The target is dihydroneopterin aldolase from Campylobacteraceae.

Target sequence: MISVFIENLEFETIIGLLDFERIEKQKITVQAEFRAKEFVDYAKTCEFIQAKFDKKKFGTVESALEYFKTKFKKKFPTLEYFYMKISKVDIIPNAIVGAKIQKFY

Starting minibinder sequence: MSQERAAEVVAEEKEPIKKKAIEAGKKDFTREEIERSVDIAAEIIAEDASMADRSNKAFMEAIKRKMPGGKVSPKAFRFLRVIARLFLRAIEAR

Backbone model:
Amino acid sequence: MISVFIENLEFETIIGLLDFERIEKQKITVQAEFRAKEFVDYAKTCEFIQAKFDKKKFGTVESALEYFKTKFKKKFPTLEYFYMKISKVDIIPNAIVGAKIQKFY
Amino acid sequence: MSQERAAEVVAEEKEPIKKKAIEAGKKDFTREEIERSVDIAAEIIAEDASMADRSNKAFMEAIKRKMPGGKVSPKAFRFLRVIARLFLRAIEAR
């Protein structure tokens, strides 16, 4: 089965629980992978991800991962595999940090 | 915009940005730490406004030039980056 993937989707968003993280956007990167029978339009999927980050202003990377897991299973009911990794690239001088979720349906 | 003009904007915006930084940072830093962070970020951006968006490595090097021998926690690094970007946004708005 073919996987559709997004590699290094980069944009700025409000993310984090610290008060000073709520007043200025941080750069993140998103990686994702989808295995589904439906057509997964990677361009529209990139737009959807960015739009939801902009709207939701997630407090934690973990809550964003759970949100997208739920949303993408609804969007693609035949989804057999979902992967997403959200990386904060601006916050530790010598590391990239973040979280990821992997789900087999 | 010239870097001389950017330095003028930094000087003009320092008090408004300091007020924002105090309010946003007061749970995590002392008043003295916040004011020092504003001073450092102001100096960095007055010298080179593009530093606000440069790599973590380049920005840390700029911080260390202003704080020889100082230690910068990850939380302080994030805060300095936020303040630097506030100065950059002020420059861009002119």
């Amino acid at each position: 089965m073919i996987s559709v993937f997004i590699e290094n989707l980069e944009f700025e968003t409000i993310i984090g629980l610290l008060d000073f993280e709520r007043i200025e956007k941080q750069k993140i990167t998103v990686q994702a992978e989808f295995r589904a029978k439906e057509f997964v339009d990677y361009a529209k999927t990139c737009e959807f991800i960015q739009a939801k980050f902009d709207k939701k202003k997630f407090g934690t990377v973990e809550s964003a991962l759970e949100y997208f897991k739920t949303k993408f299973k609804k969007k693609f009911p035949t989804l057999e595999y979902f992967y997403m990794k959200i990386s904060k690239v601006d916050i530790i001088p010598n590391a990239i940090v973040g979280a990821k979720i992997q789900k087999f349906y | 915009m010239s870097q001389e003009r950017a330095a003028e904007v930094v000087a003009e915006e320092k008090e408004p940005i300091k007020k924002k930084a105090i309010e946003a940072g007061k749970k995590d830093f002392t008043r003295e730490e916040i004011e020092r962070s504003v001073d450092i970020a102001a100096e960095i951006i007055a010298e080179d406004a593009s530093m606000a968006d440069r790599s973590n490595k380049a920005f840390m090097e700029a911080i260390k030039r202003k704080m020889p021998g100082g230690k910068v926690s990850p939380k302080a690094f994030r805060f300095l980056r936020v303040i630097a970007r506030l100065f950059l946004r002020a420059i861009e708005a002119r």

Every structure and binding outcome described here comes from computation rather than experiment.

Trial 1 changed the binder's Pro74 to Tyr, in helix 5, and outperformed the starting design in silico. Proline had only grazed the target's Ile91 and Ile92, whereas tyrosine packed against Ile92 and Pro93. The larger ring probably covered this nonpolar loop better. This variant became the parent sequence, the base for further substitutions.

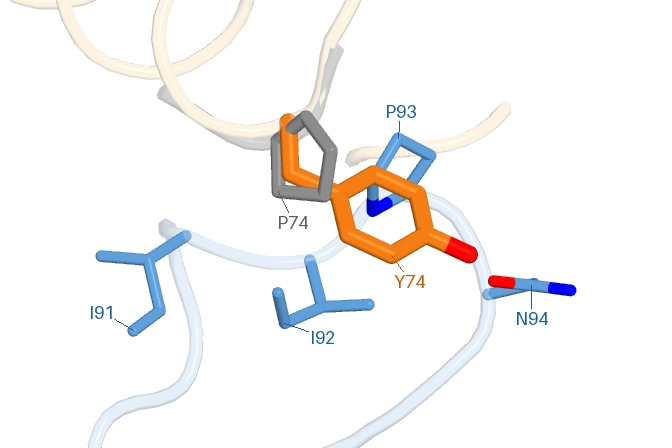
Pro74 to Tyr, with the old side chain in gray, the new one in orange, and target Ile91, Ile92 and Pro93 in blue. Dashes in these pictures mark polar contacts in a single prediction; a bond that most other predictions lack is treated as absent in the text.

Trial 2 combined Lys57 to Arg in helix 4 with Arg78 to Asn in helix 5, and the calculation favored the pair. Position 57 went from brushing target Pro93 to making no consistent contact. Asn78 still lay against target Phe20 and Ile91, but traded a salt bridge with Glu21 for hydrogen bonds to Glu21 and Gln26. Removing a positive charge near target Lys88 may have helped, though neither substitution was tested alone. Both were carried forward.

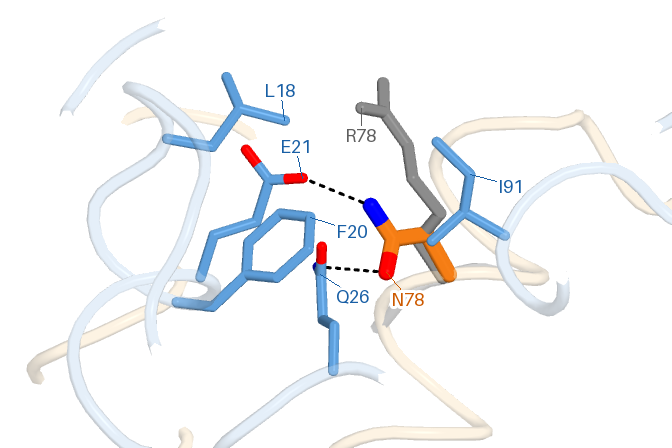
Arg78 to Asn beside target Phe20, Glu21, Gln26 and Ile91.

Trial 3, Lys75 to Leu in helix 5, ranked about level with the parent sequence and was not kept. Leucine still touched target Phe20 but no longer Leu18. The binder's Arg81 gained a salt bridge to target Asp90, while its Asp28 left Phe20 and its Asn78 lost both hydrogen bonds. These changes may have offset one another.

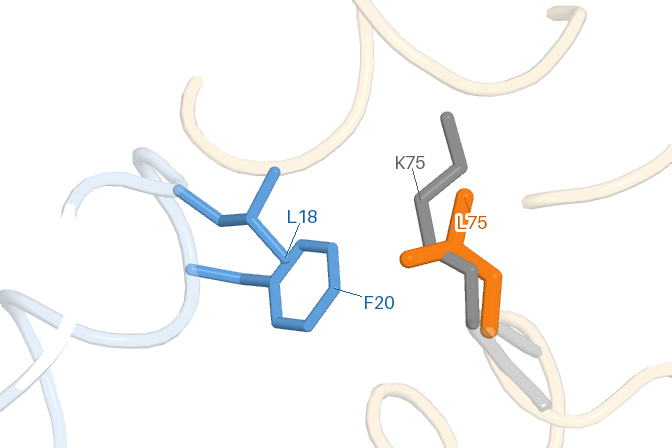
Lys75 to Leu near target Leu18 and Phe20.

Trial 4 introduced Phe29 to Arg in the loop after helix 1, with Phe79 to Ser and Leu86 to Lys in helix 5. It ranked far worse. Both phenylalanines had rested against target Phe20, and Leu86 had skimmed target Ile23 and Glu24. The variant could not be placed reliably, plausibly because polar side chains stripped Phe20 of its hydrophobic surroundings.

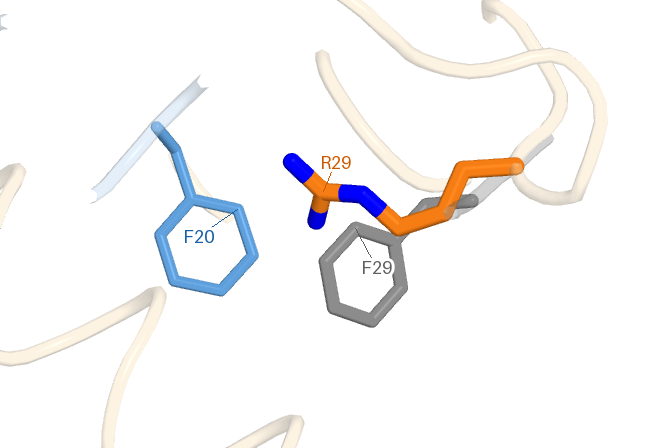
Phe29 to Arg near target Phe20, overlaid on the parent pose.

In trial 5, Ala24 to Tyr in helix 1 and Asp28 to His in the following loop were strongly disfavored. Both original residues had contacted target Phe20, and Ala24 also shared a backbone hydrogen bond with it and touched target Ile23. No dependable binding arrangement emerged. Tyrosine may have been too bulky for so close an approach, but its effect cannot be separated from the histidine's.

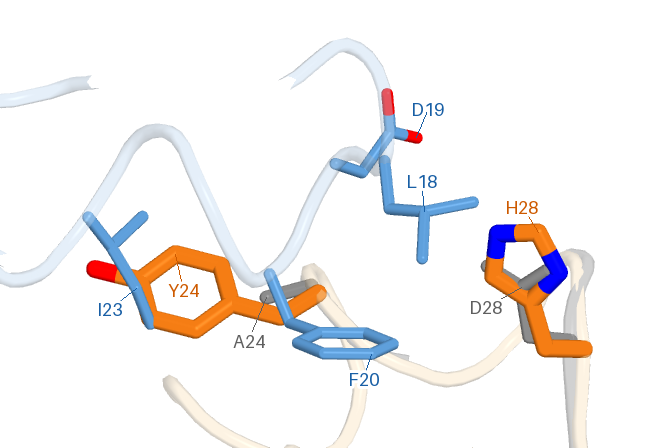
Ala24 to Tyr and Asp28 to His near target Asp19, Phe20 and Ile23, overlaid on the parent pose.

Trial 6 changed Phe79 to Leu and underperformed in silico. Leucine still met target Phe20. The binder gained contacts from Lys20 to target Ile23 and from Arg81 to target Asp90, but Asn78 lost its hydrogen bond to target Gln26. An aromatic ring may suit Phe20 better than a smaller aliphatic group does.

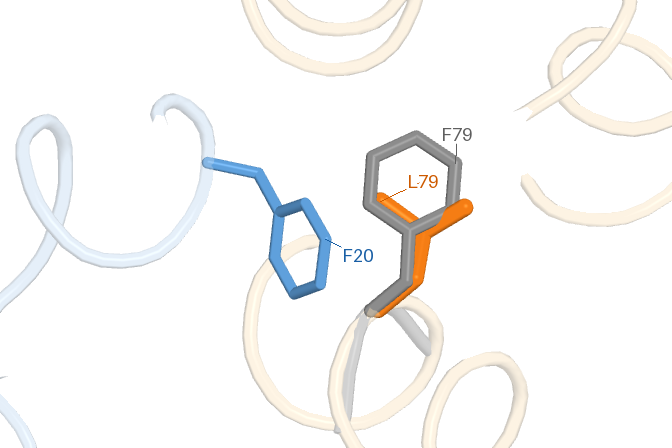
Phe79 to Leu beside target Phe20.

Trial 7 paired Phe29 to Tyr with Phe79 to Trp and was predicted to destabilize the complex greatly. Both neighbors of target Phe20 stayed aromatic, yet the binder's placement became uncertain. Size or polarity may therefore matter here as well as aromatic character.

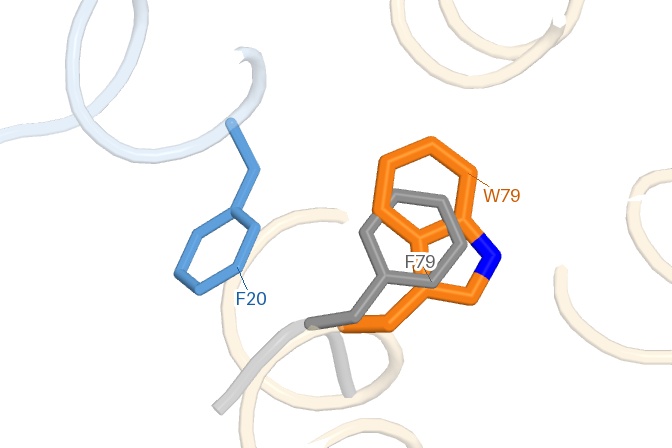
Phe79 to Trp beside target Phe20.

Trial 8 made Asn56 to Tyr in helix 4 and Arg81 to Asp in helix 5, and ranked far worse. Asn56 had hydrogen bonded to the backbone of target Val89 and Ile92, and Arg81 had sat at the edge of target Asp90. With no trustworthy model of the variant, lost hydrogen bonds and repulsion between the aspartates remain possible explanations.

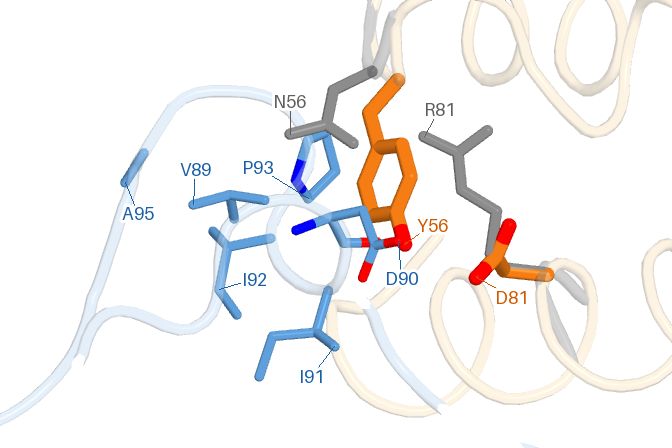
Asn56 to Tyr and Arg81 to Asp near target Val89, Asp90 and Ile92, overlaid on the parent pose.

Trial 9 brought together Ala24 to Leu, Asp53 to Pro in helix 3, and Arg85 to Leu in helix 5. The calculation heavily disfavored them and found no convincing placement. Replacing Asp53 removed a like charge near target Glu12, but proline can disrupt a helix. Leucine could not reproduce Arg85's salt bridge to target Asp90, and may also have crowded position 24.

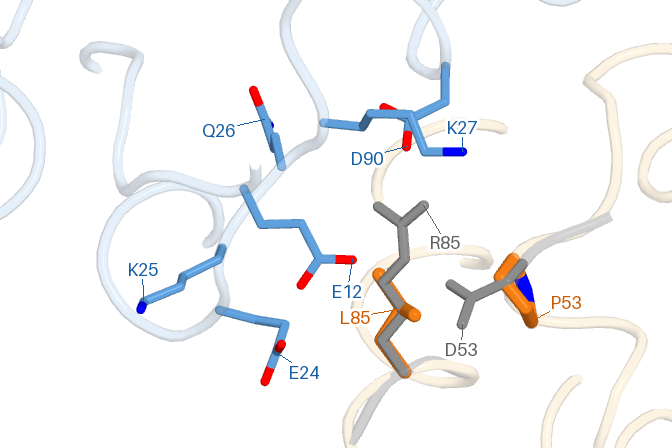
Arg85 to Leu and Asp53 to Pro near target Glu12, Glu24 and Asp90, overlaid on the parent pose.

Trial 10, comprising Ala24 to Asn, Asn78 to Gln and Phe79 to Val, underperformed by a wide margin in silico. All three original residues had packed against target Phe20, so the combination probably spoiled the fit around that ring. The modelled complex was too uncertain to reveal new contacts.

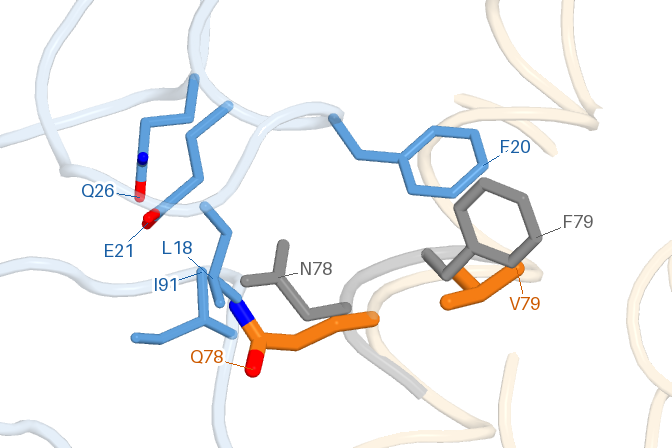
Asn78 to Gln and Phe79 to Val near target Phe20, Glu21 and Gln26.

Trial 11 changed Tyr74 to Asp and ranked far worse. Tyrosine had covered target Ile92 and Pro93, and the variant had no well-defined position on the target. In this sequence background, a short, charged side chain seemed a poor replacement for the ring.

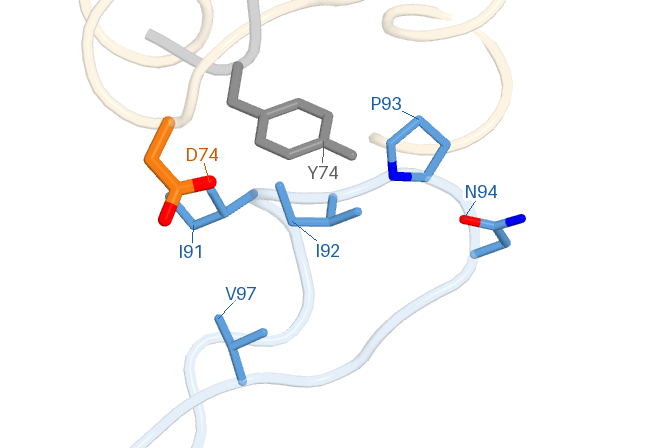
Tyr74 to Asp near target Ile92 and Pro93.

In trial 12, Arg81 to Met was strongly disfavored by the calculation. Both side chains made only marginal contact with target Asp90, and the binder's Asn78 lost its hydrogen bond to target Gln26. Lost charge attraction may have contributed, but the contacts do not explain so large a drop.

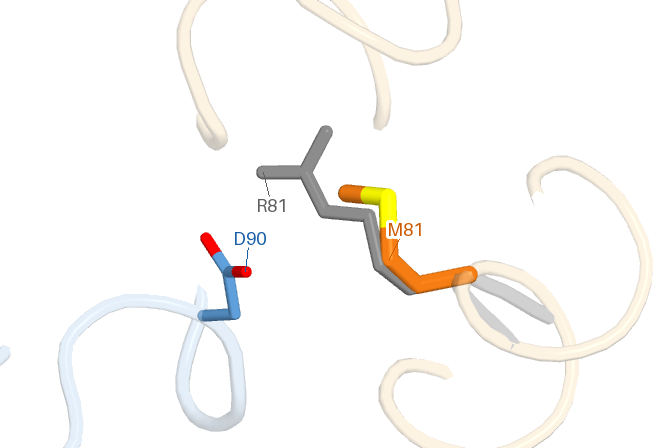
Arg81 to Met near target Asp90.

Trial 13, Phe77 to Trp in helix 5, was predicted to destabilize the complex. Tryptophan preserved packing with target Ile91, Ile92 and Pro93 and added a hydrogen bond to the Asp90 backbone. However, the binder's Asn56 lost its contact with Asp90, and its Asn78 lost the bond to target Gln26. Accommodating the larger ring may have cost more than the new bond returned.

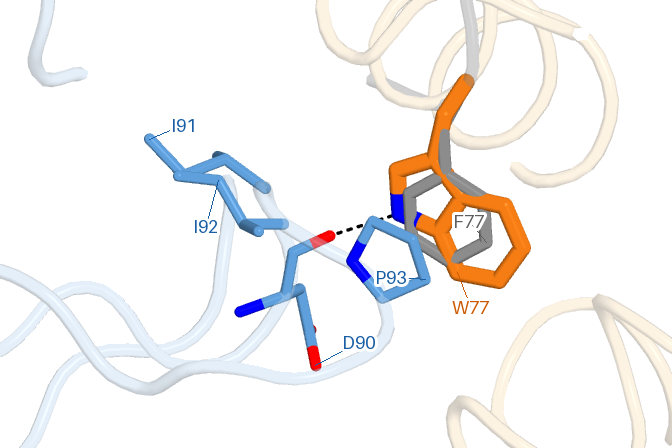
Phe77 to Trp beside target Asp90, Ile91, Ile92 and Pro93.

Trial 14 changed Asn56 to Met and ranked far below the parent sequence, still that of trial 2. No reliable complex was predicted. Like tyrosine earlier, methionine lacks the amide that can hydrogen bond to the target backbone at Val89 and Ile92, suggesting that this small polar group anchored the binder.

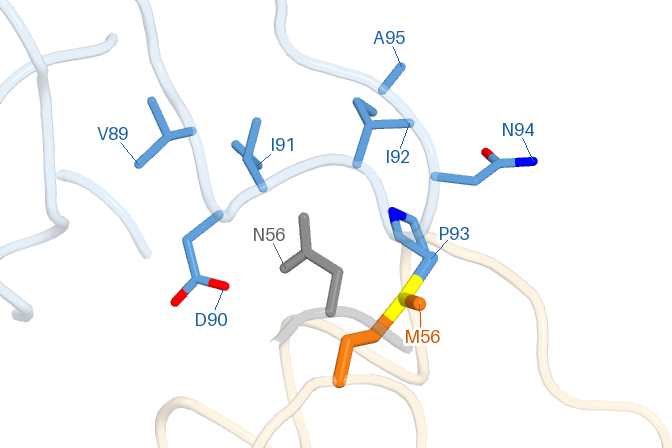
Asn56 to Met near target Val89, Asp90, Ile92 and Pro93.

Trial 15 combined Asp28 to Tyr, Tyr74 to Asp and Lys75 to Leu, and outperformed the parent sequence in silico. Where Asp28 had touched only target Phe20, tyrosine spread across Leu18, Asp19 and Phe20 and hydrogen bonded to the Asp19 backbone. Positions 74 and 75 kept their packing partners. The binder's Arg81 gained a salt bridge to target Asp90, and its Val82 reached Phe20. Meanwhile, binder Ala24 lost its backbone bond to Phe20, Phe29 drew away from that ring, and Asn78 lost its bond to target Glu21.

Alone, Asp74 had been strongly disfavored and Leu75 neutral, so a substitution's effect can depend on its company. Tyr28 is a plausible source of the gain, but was never tested alone. All three were carried forward.

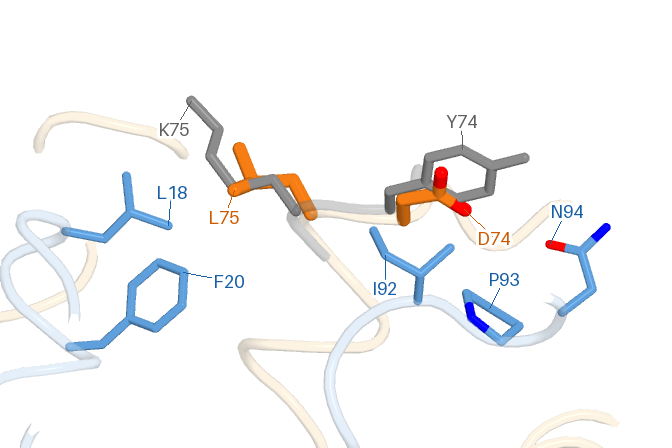
Tyr74 to Asp and Lys75 to Leu near target Leu18, Phe20, Ile92 and Pro93.

Trial 16 made Phe29 to Val, Asp74 to Leu and Asn78 to Ala, a set that ranked far worse. Position 29 lost its faint contact with target Phe20, Leu74 kept target Pro93 but not Ile92, and Ala78 still met target Phe20 and Ile91. Packing may have loosened, though these modest changes hardly account for the size of the decline.

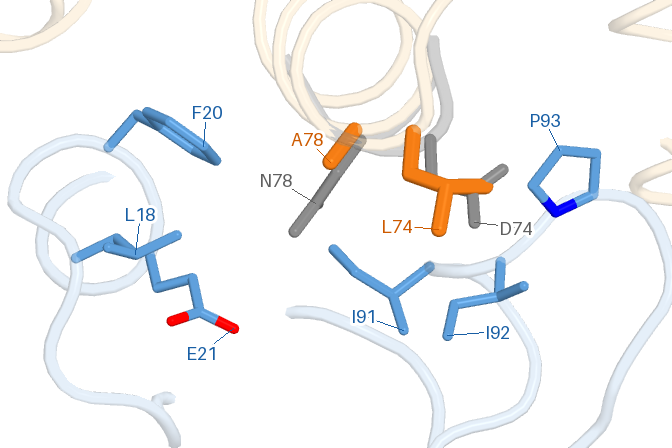
Asn78 to Ala and Asp74 to Leu near target Phe20, Ile91, Ile92 and Pro93.

The best design was that of trial 15, which ranked far better than the start and had a confidently predicted interface. It carried Asp28 to Tyr, Lys57 to Arg, Pro74 to Asp, Lys75 to Leu and Arg78 to Asn.

Final sequence: MSQERAAEVVAEEKEPIKKKAIEAGKKYFTREEIERSVDIAAEIIAEDASMADRSNRAFMEAIKRKMPGGKVSDLAFNFLRVIARLFLRAIEAR

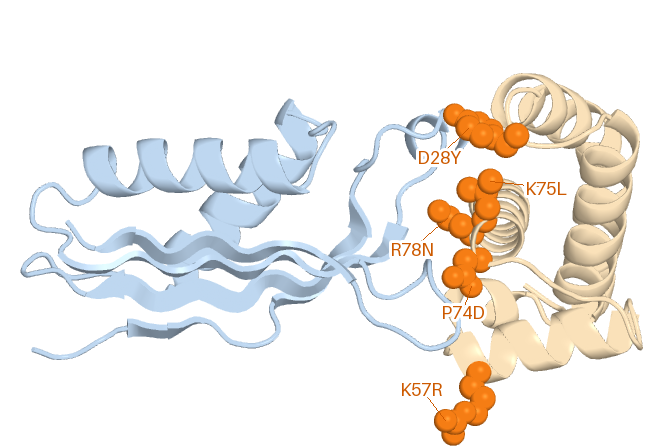
The final complex, with the target in pale blue, the binder in pale orange, and side chains that differ from the start as orange spheres.

The predictions favor a binder that covers two nonpolar patches on this target. Around target Leu18, Phe20 and Ile23, they favor a small Ala24, aromatic Tyr28 and Phe79, aliphatic Val82 and a neutral Asn78, with either leucine or lysine at 75. On the target loop from Val89 to Pro93, they favor hydrophobic Phe77 and Met60, with Asn56 hydrogen bonding to the backbone. Binder position 74 accepted tyrosine, but aspartate only alongside Tyr28 and Leu75. The binder's positive Arg81, Arg85 and Arg89 complement the target's acidic Glu12, Glu24 and Asp90.

The predictions argue against replacing Asn56, removing the charge at 81, enlarging Phe77 or shrinking Phe79. Larger residues at 24 and replacements for Phe29 were also disfavored, although only ever tested in combinations.